The target was a DUF1896 domain-containing protein from Flavobacterium, possibly represented here by a single domain, and the binder was a 114-residue nanobody.

Target sequence: MEDLLKEKLWFYIIHNNPDLMFTLQEEYDVLGYLNEKVGSVKSLLEDMLSEDTPQYIIEEICLNILTEDLKPSRFIYLRSLLSEEFEKTYAAFQESGILTYEVINLIESCQPIFEAIGFTKENEEDPTLRNALIGQIADYLS

Starting nanobody: DVQLQESGGGLVQAGGSLRLSCAASGSILSFDVVGWWRQAPGKEREFVARIFDGEETKLADSVKGRFTISIDSAENTLALQMNRLKPEDTAVYYCFAINGGLYWGQGTQVTVSS

A model of the two together, with the target as the first chain:
Amino acid sequence: MEDLLKEKLWFYIIHNNPDLMFTLQEEYDVLGYLNEKVGSVKSLLEDMLSEDTPQYIIEEICLNILTEDLKPSRFIYLRSLLSEEFEKTYAAFQESGILTYEVINLIESCQPIFEAIGFTKENEEDPTLRNALIGQIADYLS
Amino acid sequence: DVQLQESGGGLVQAGGSLRLSCAASGSILSFDVVGWWRQAPGKEREFVARIFDGEETKLADSVKGRFTISIDSAENTLALQMNRLKPEDTAVYYCFAINGGLYWGQGTQVTVSS
């Protein structure tokens, strides 16, 4: 069960937080990270198993806990902005296979905005944040 | 397009004070965010302080209690008052603004000698 949770967590990171994926790979810390994270829910996992909780429910509850600190994702947010506001560029990046790398570069370019305004569940819909990021993406692409 | 120009950098002894100013081409009170970043040689840029919507201030933990950020609306300038300066505060200080995009000044050197 723990190995399945590590696999699913890694799959989540690859797709939702690839900037974290590259950092962990560069530091040779993928297995260490996954072990520590899944270890943090071991007690809850054992309790749910002792209560005969269905496996798909255990997976959902544990993965929600394990991914809580990975949200909101700067990668997903910037990719969505690019898709919505820069459709031609988004399509070109997809076609050439560089979309993920370009969005990771945008995270770095936008880092001062994320730091100065903040990026939390509470301000995901803040038009000041959105407009600043759109402006910075436009500057990056020019 | 927003243009920003820093002034007030220089050499100062540890424990001393320095006041940086940033002049803007547009009304500073109309910007979403104005503030300061710094970069020491061979290090990544570091957030220092900012004012959100002309009212809400935030300072980095490393400068809380020592630095103060303010707007002078009459002069249309952003200021950073730096007190009890340490050698670790040595950096190029950049004024920045967020107003539909991110804008930077050219930077001013602050050097704190021990």

The site was mostly helical. One stretch of the target supplied Pro112, Ile113, Glu115, Ala116 and Ile117, and another supplied Thr128, Asn131, Ala132, Ile134, Gly135 and Gln136, with Gly118 and Asp126 in the loop between them. Residues were numbered sequentially along each chain, without an antibody numbering scheme.

All structures and binding outcomes were computed, and none was measured. Each trial was compared with the parent, meaning the best design up to that point, and every change was made in the nanobody.

## Trial 1: R50H+F96Y

With R50H+F96Y introduced, the predicted verdict was a large impairment. In the parent, Arg50 in CDR2 hydrogen-bonded to the backbone of target Ala116 and packed against that residue, as did the ring of Phe96 in CDR3. The variant could not be placed on the target with confidence. Both changes altered the surroundings of the same alanine, and this trial could not separate their effects.

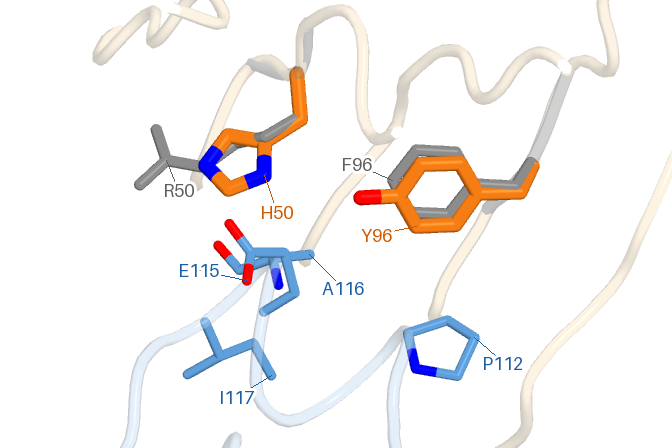
R50H+F96Y laid onto the parent's pose near Pro112, Glu115, Ala116 and Ile117, with old side chains gray, new ones orange and target residues blue. Only one of the repeated predictions is pictured each time, with dashes for its possible hydrogen bonds; a bond that most other predictions lack is treated as absent in the text.

## Trial 2: R50A

Given R50A, predicted binding dropped sharply. Alanine had neither the reach of Arg50 nor a side-chain donor for the backbone of target Ala116, and no reliable pose emerged. The arginine therefore appeared to be an anchor.

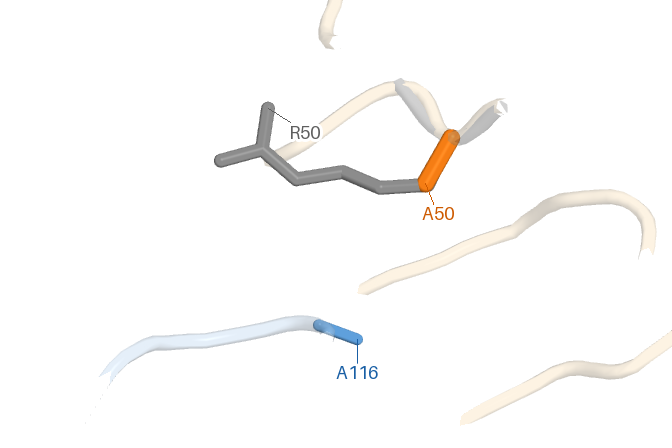
R50A laid onto the parent's pose beside target Ala116.

## Trial 3: F96Y

Modelled binding after F96Y alone was much weaker. Tyrosine added only a hydroxyl to the ring that had rested on target Ala116, yet the pose became uncertain. The spot may have had too little room for the extra group, or no partner to satisfy it once buried.

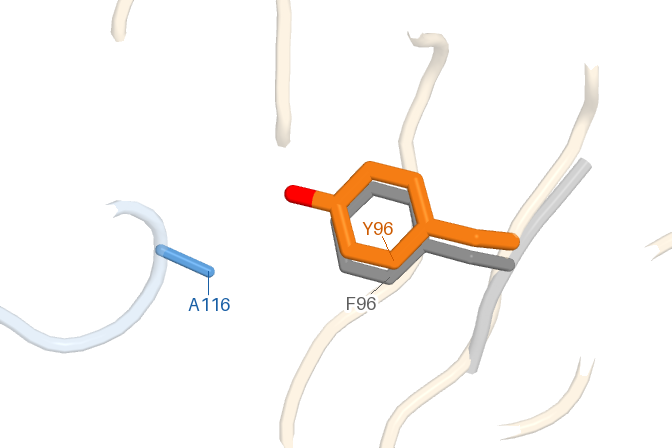
F96Y beside target Ala116.

## Trial 4: R50F

According to the prediction, the R50F variant bound worse than the parent. Phenylalanine offered bulk for packing but could not hydrogen-bond to the backbone of target Ala116, and no dependable pose was found. The loss was smaller than with alanine, suggesting that bulk made up for only part of what arginine supplied.

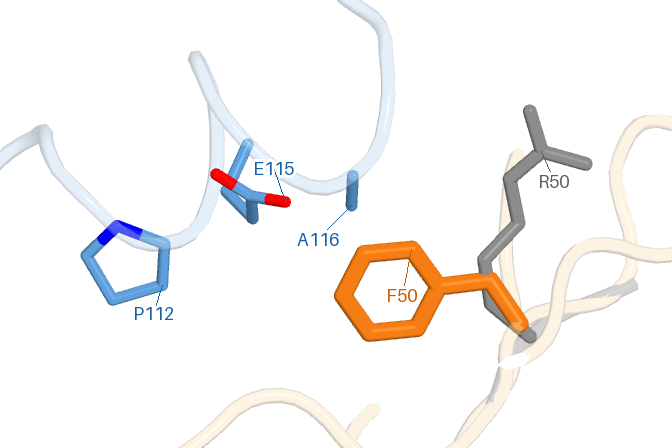
R50F laid onto the parent's pose near target Pro112, Glu115 and Ala116.

## Trial 5: F52R

When F52R was introduced, the computed verdict was an improvement. Phe52 in CDR2 had packed against target Ile117, whereas Arg52 formed a salt bridge with Asp126 in the target's loop. A long, positive side chain apparently gained more from this carboxylate than the ring had from its hydrophobic contact. F52R was carried forward.

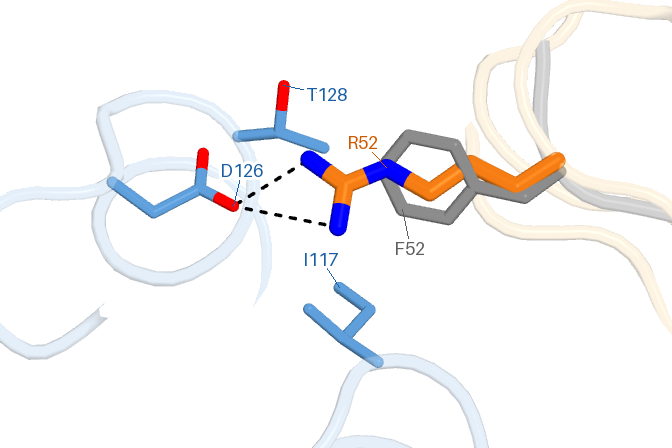
F52R with target Ile117, Asp126 and Thr128.

## Trial 6: D32H+R52K

With D32H+R52K, expected binding fell steeply. Asp32 in CDR1 had lain against target Thr128 while Arg52 paired with Asp126, and the variant had no trustworthy pose. Lysine kept the charge but lacked arginine's broad hydrogen-bonding group, and histidine brought a ring next to Thr128. Either could have been responsible.

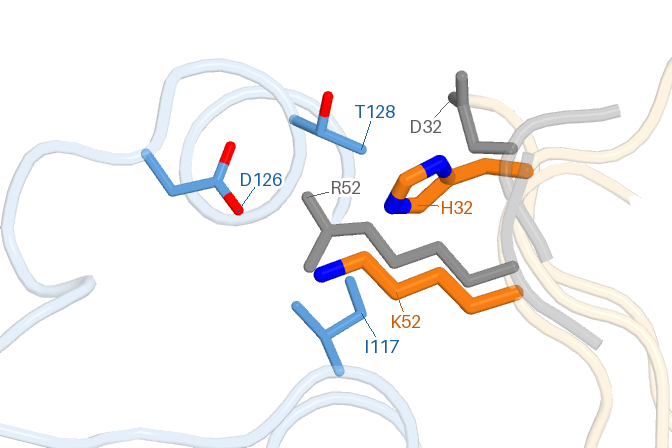
D32H+R52K with target Ile117, Asp126 and Thr128.

## Trial 7: D32G+K58T

Predicted binding after D32G+K58T was far weaker. Glycine removed the side chain that met target Thr128 and probably loosened CDR1. Lys58 in CDR2, which had formed a salt bridge with target Glu115 in the starting design, only grazed it in this parent. No clear pose was obtained, and the loss could not be assigned to either change.

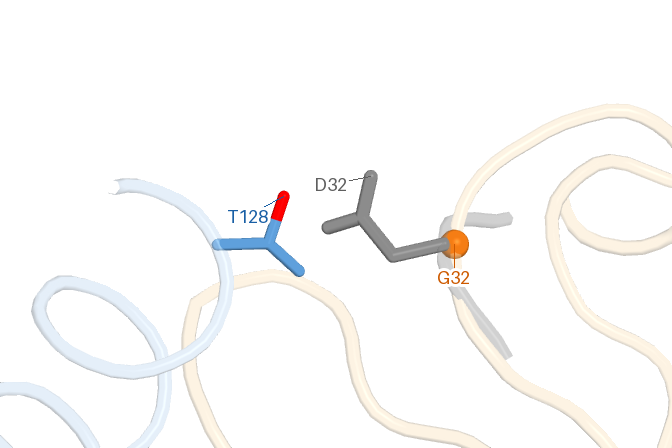
D32G laid onto the parent's pose beside target Thr128.

## Trial 8: D32P

The D32P variant was predicted to bind about as well as the parent. Pro32 only brushed target Thr128, where aspartate had packed, while the nanobody's Arg45 gained a contact with target Pro112. The negative charge at position 32 thus seemed dispensable. The parent was retained.

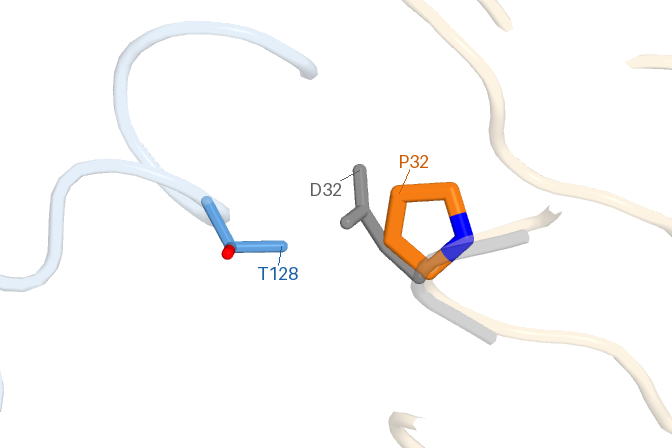
D32P beside target Thr128.

## Trial 9: G101E

For G101E, the modelled verdict was a severe impairment. Gly101 in CDR3 had lightly touched target Ala132 and Gly135, and with glutamate the pose could no longer be established. Such small residues let a loop lie close to a helix, so a side chain here may have been an obstruction.

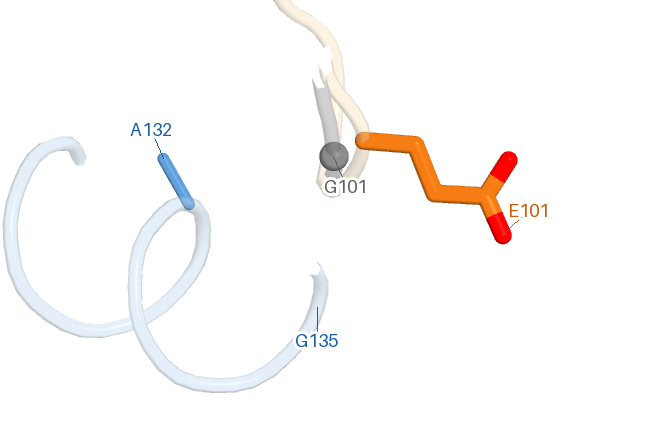
G101E with target Ala132 and Gly135.

## Trial 10: D32L+G101F

Given D32L+G101F, computed binding dropped a long way. Leucine replaced the aspartate on target Thr128, and a large ring replaced the glycine near Ala132 and Gly135. The resulting pose was unreliable. Crowding at position 101 would fit the glutamate result, although the leucine might also have contributed.

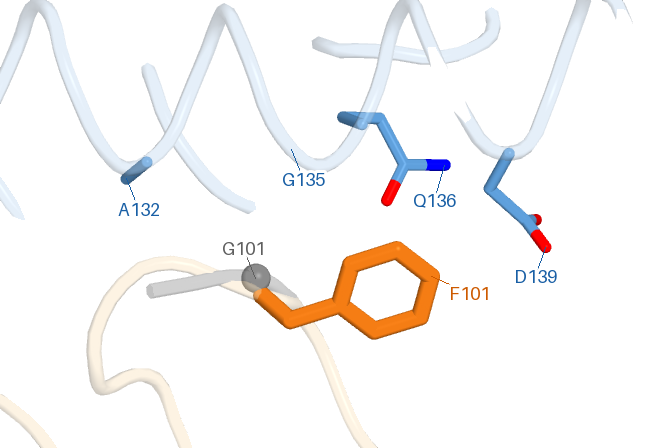
G101F with target Ala132, Gly135, Gln136 and Asp139.

## Trial 11: D32P+G100W

Predicted binding after D32P+G100W was stronger. Pro32 packed on target Thr128, as aspartate had. Gly100 in CDR3 had made only glancing contact with target Asn131, Ala132 and Gly135, whereas Trp100 lay against Asn131 and Ile134. The backbones of nanobody Asn99 and Gly101 also gained hydrogen bonds to the backbone of Ala132. In exchange, nanobody Trp37 lost its packing on target Gln111, and Leu102 its packing on Gln136.

Since D32P alone had been neutral on the same parent, the gain probably came from the tryptophan covering exposed helix surface and settling the loop, although it was not tested without the proline. Both changes were carried forward.

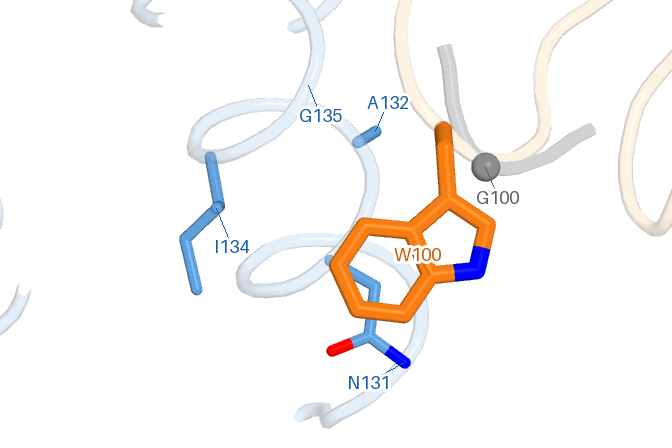
G100W with target Asn131, Ala132, Ile134 and Gly135.

## Trial 12: F96G

According to the prediction, the F96G variant bound better than the parent. Phe96 had packed on target Ala116, and Gly96 made no consistent contact. However, Trp37 in the nanobody framework now packed on Ala116 and hydrogen-bonded to the backbone of target Pro112, giving up its contact with Glu115. Removing the ring probably let Trp37 sit more snugly against the helix. Limited room at position 96 would also explain the earlier loss with tyrosine. F96G was carried forward.

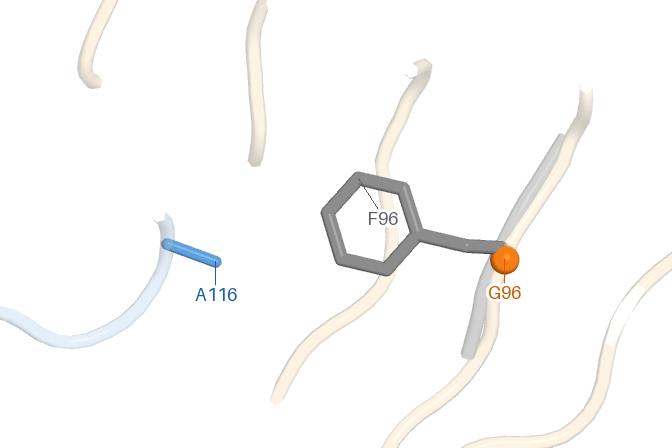
F96G beside target Ala116.

## Trial 13: G101S+L102S

With G101S+L102S introduced, the predicted verdict was a major impairment. In the parent, Gly101 hydrogen-bonded to target Ala132, while Leu102 in CDR3 packed on Pro112 and Ile113 and hydrogen-bonded through its backbone to Gln136. The variant gave no convincing pose. Crowding at position 101 and loss of hydrophobic cover at 102 were both plausible causes.

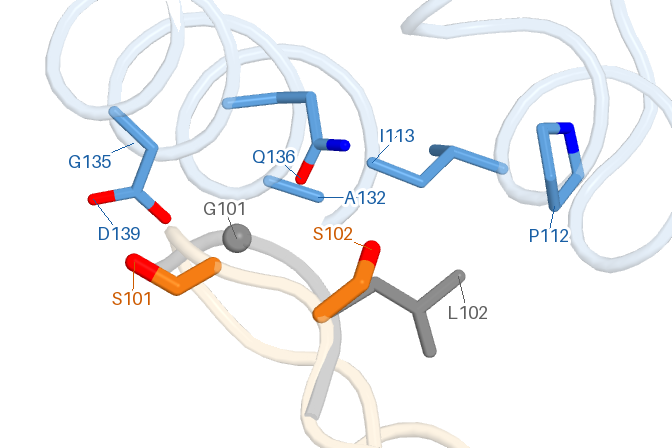
G101S+L102S laid onto the parent's pose near target Pro112, Ile113, Ala132, Gly135, Gln136 and Asp139.

## Trial 14: R52Y+W100N

Given R52Y+W100N, modelled binding dropped. Arg52 had formed a salt bridge with target Asp126 and both hydrogen-bonded to and packed on Thr128. Tyr52 packed on Ile117 and Thr128 and hydrogen-bonded to Asp126, but offered no charge. Asn100 only skimmed target Asn131 and Gly135, without the tryptophan's packing on Ile134.

The hydrogen bonds from nanobody Trp37 to Pro112, Gly101 to Ala132 and Leu102 to Gln136 also disappeared. The interface seemed to loosen broadly, and neither change could be singled out.

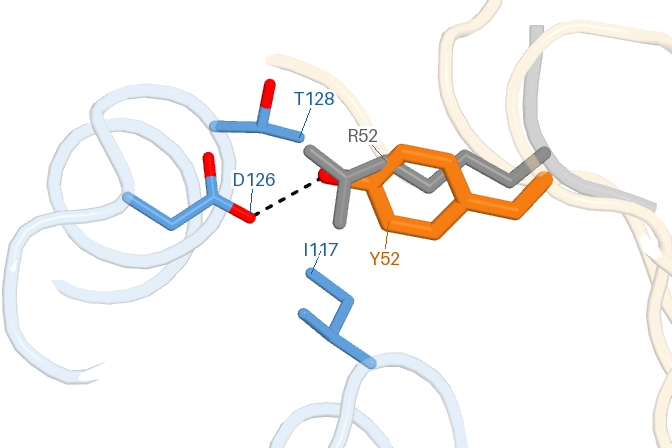
R52Y with target Ile117, Asp126 and Thr128.

## Trial 15: G101M

Computed binding after G101M was much weaker. Met101 made only faint contact with target Gly135 and lost the glycine's backbone hydrogen bond to Ala132. Its neighbours suffered too: Asn99 lost its bond to Ala132, Trp100 its packing on Ile134, and Leu102 its bond to Gln136. Even a flexible, uncharged side chain appeared to push CDR3 off the helix, consistent with every other replacement of Gly101.

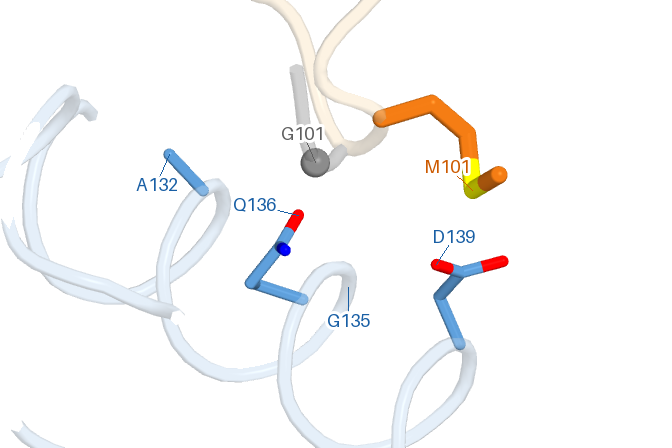
G101M with target Ala132, Gly135, Gln136 and Asp139.

## The final design and what the target favored

The best design came from trial 12 and carried D32P+F52R+F96G+G100W. It was predicted to bind far better than the starting nanobody, with a confidently modelled interface.

Final nanobody: DVQLQESGGGLVQAGGSLRLSCAASGSILSFPVVGWWRQAPGKEREFVARIRDGEETKLADSVKGRFTISIDSAENTLALQMNRLKPEDTAVYYCGAINWGLYWGQGTQVTVSS

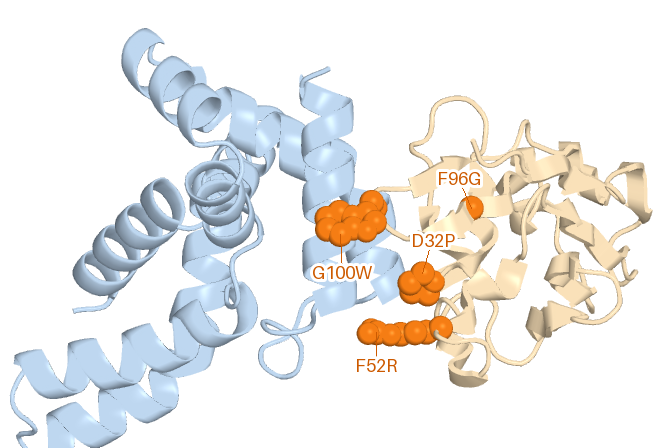
The whole final complex, with the target pale blue, the nanobody pale orange and the side chains that differ from the start shown as orange spheres.

Around target Pro112 to Ile117, the predictions favored hydrophobic cover combined with hydrogen bonds to the target's backbone. Nanobody Trp37, Phe47, Leu102 and Trp104 provided cover, joined by Val33 on Ile117 and Ile98 between Ile113 and Ala132, although none of these was tested alone. Arg50 and Trp37 supplied hydrogen bonds, as did Lys58 to Glu115. Position 50 was best left as arginine, while position 96 did best as glycine, apparently making room for Trp37.

Toward target Asp126 and Thr128, the predictions favored arginine at nanobody position 52, with either aspartate or proline tolerated at 32. Along the second helical stretch, they favored a large aromatic residue at 100, as tested alongside Pro32, and glycine at 101, which let the CDR3 backbone meet Ala132. The changes to avoid were replacing Arg50, putting a ring at 96, especially tyrosine, and adding a side chain at 101.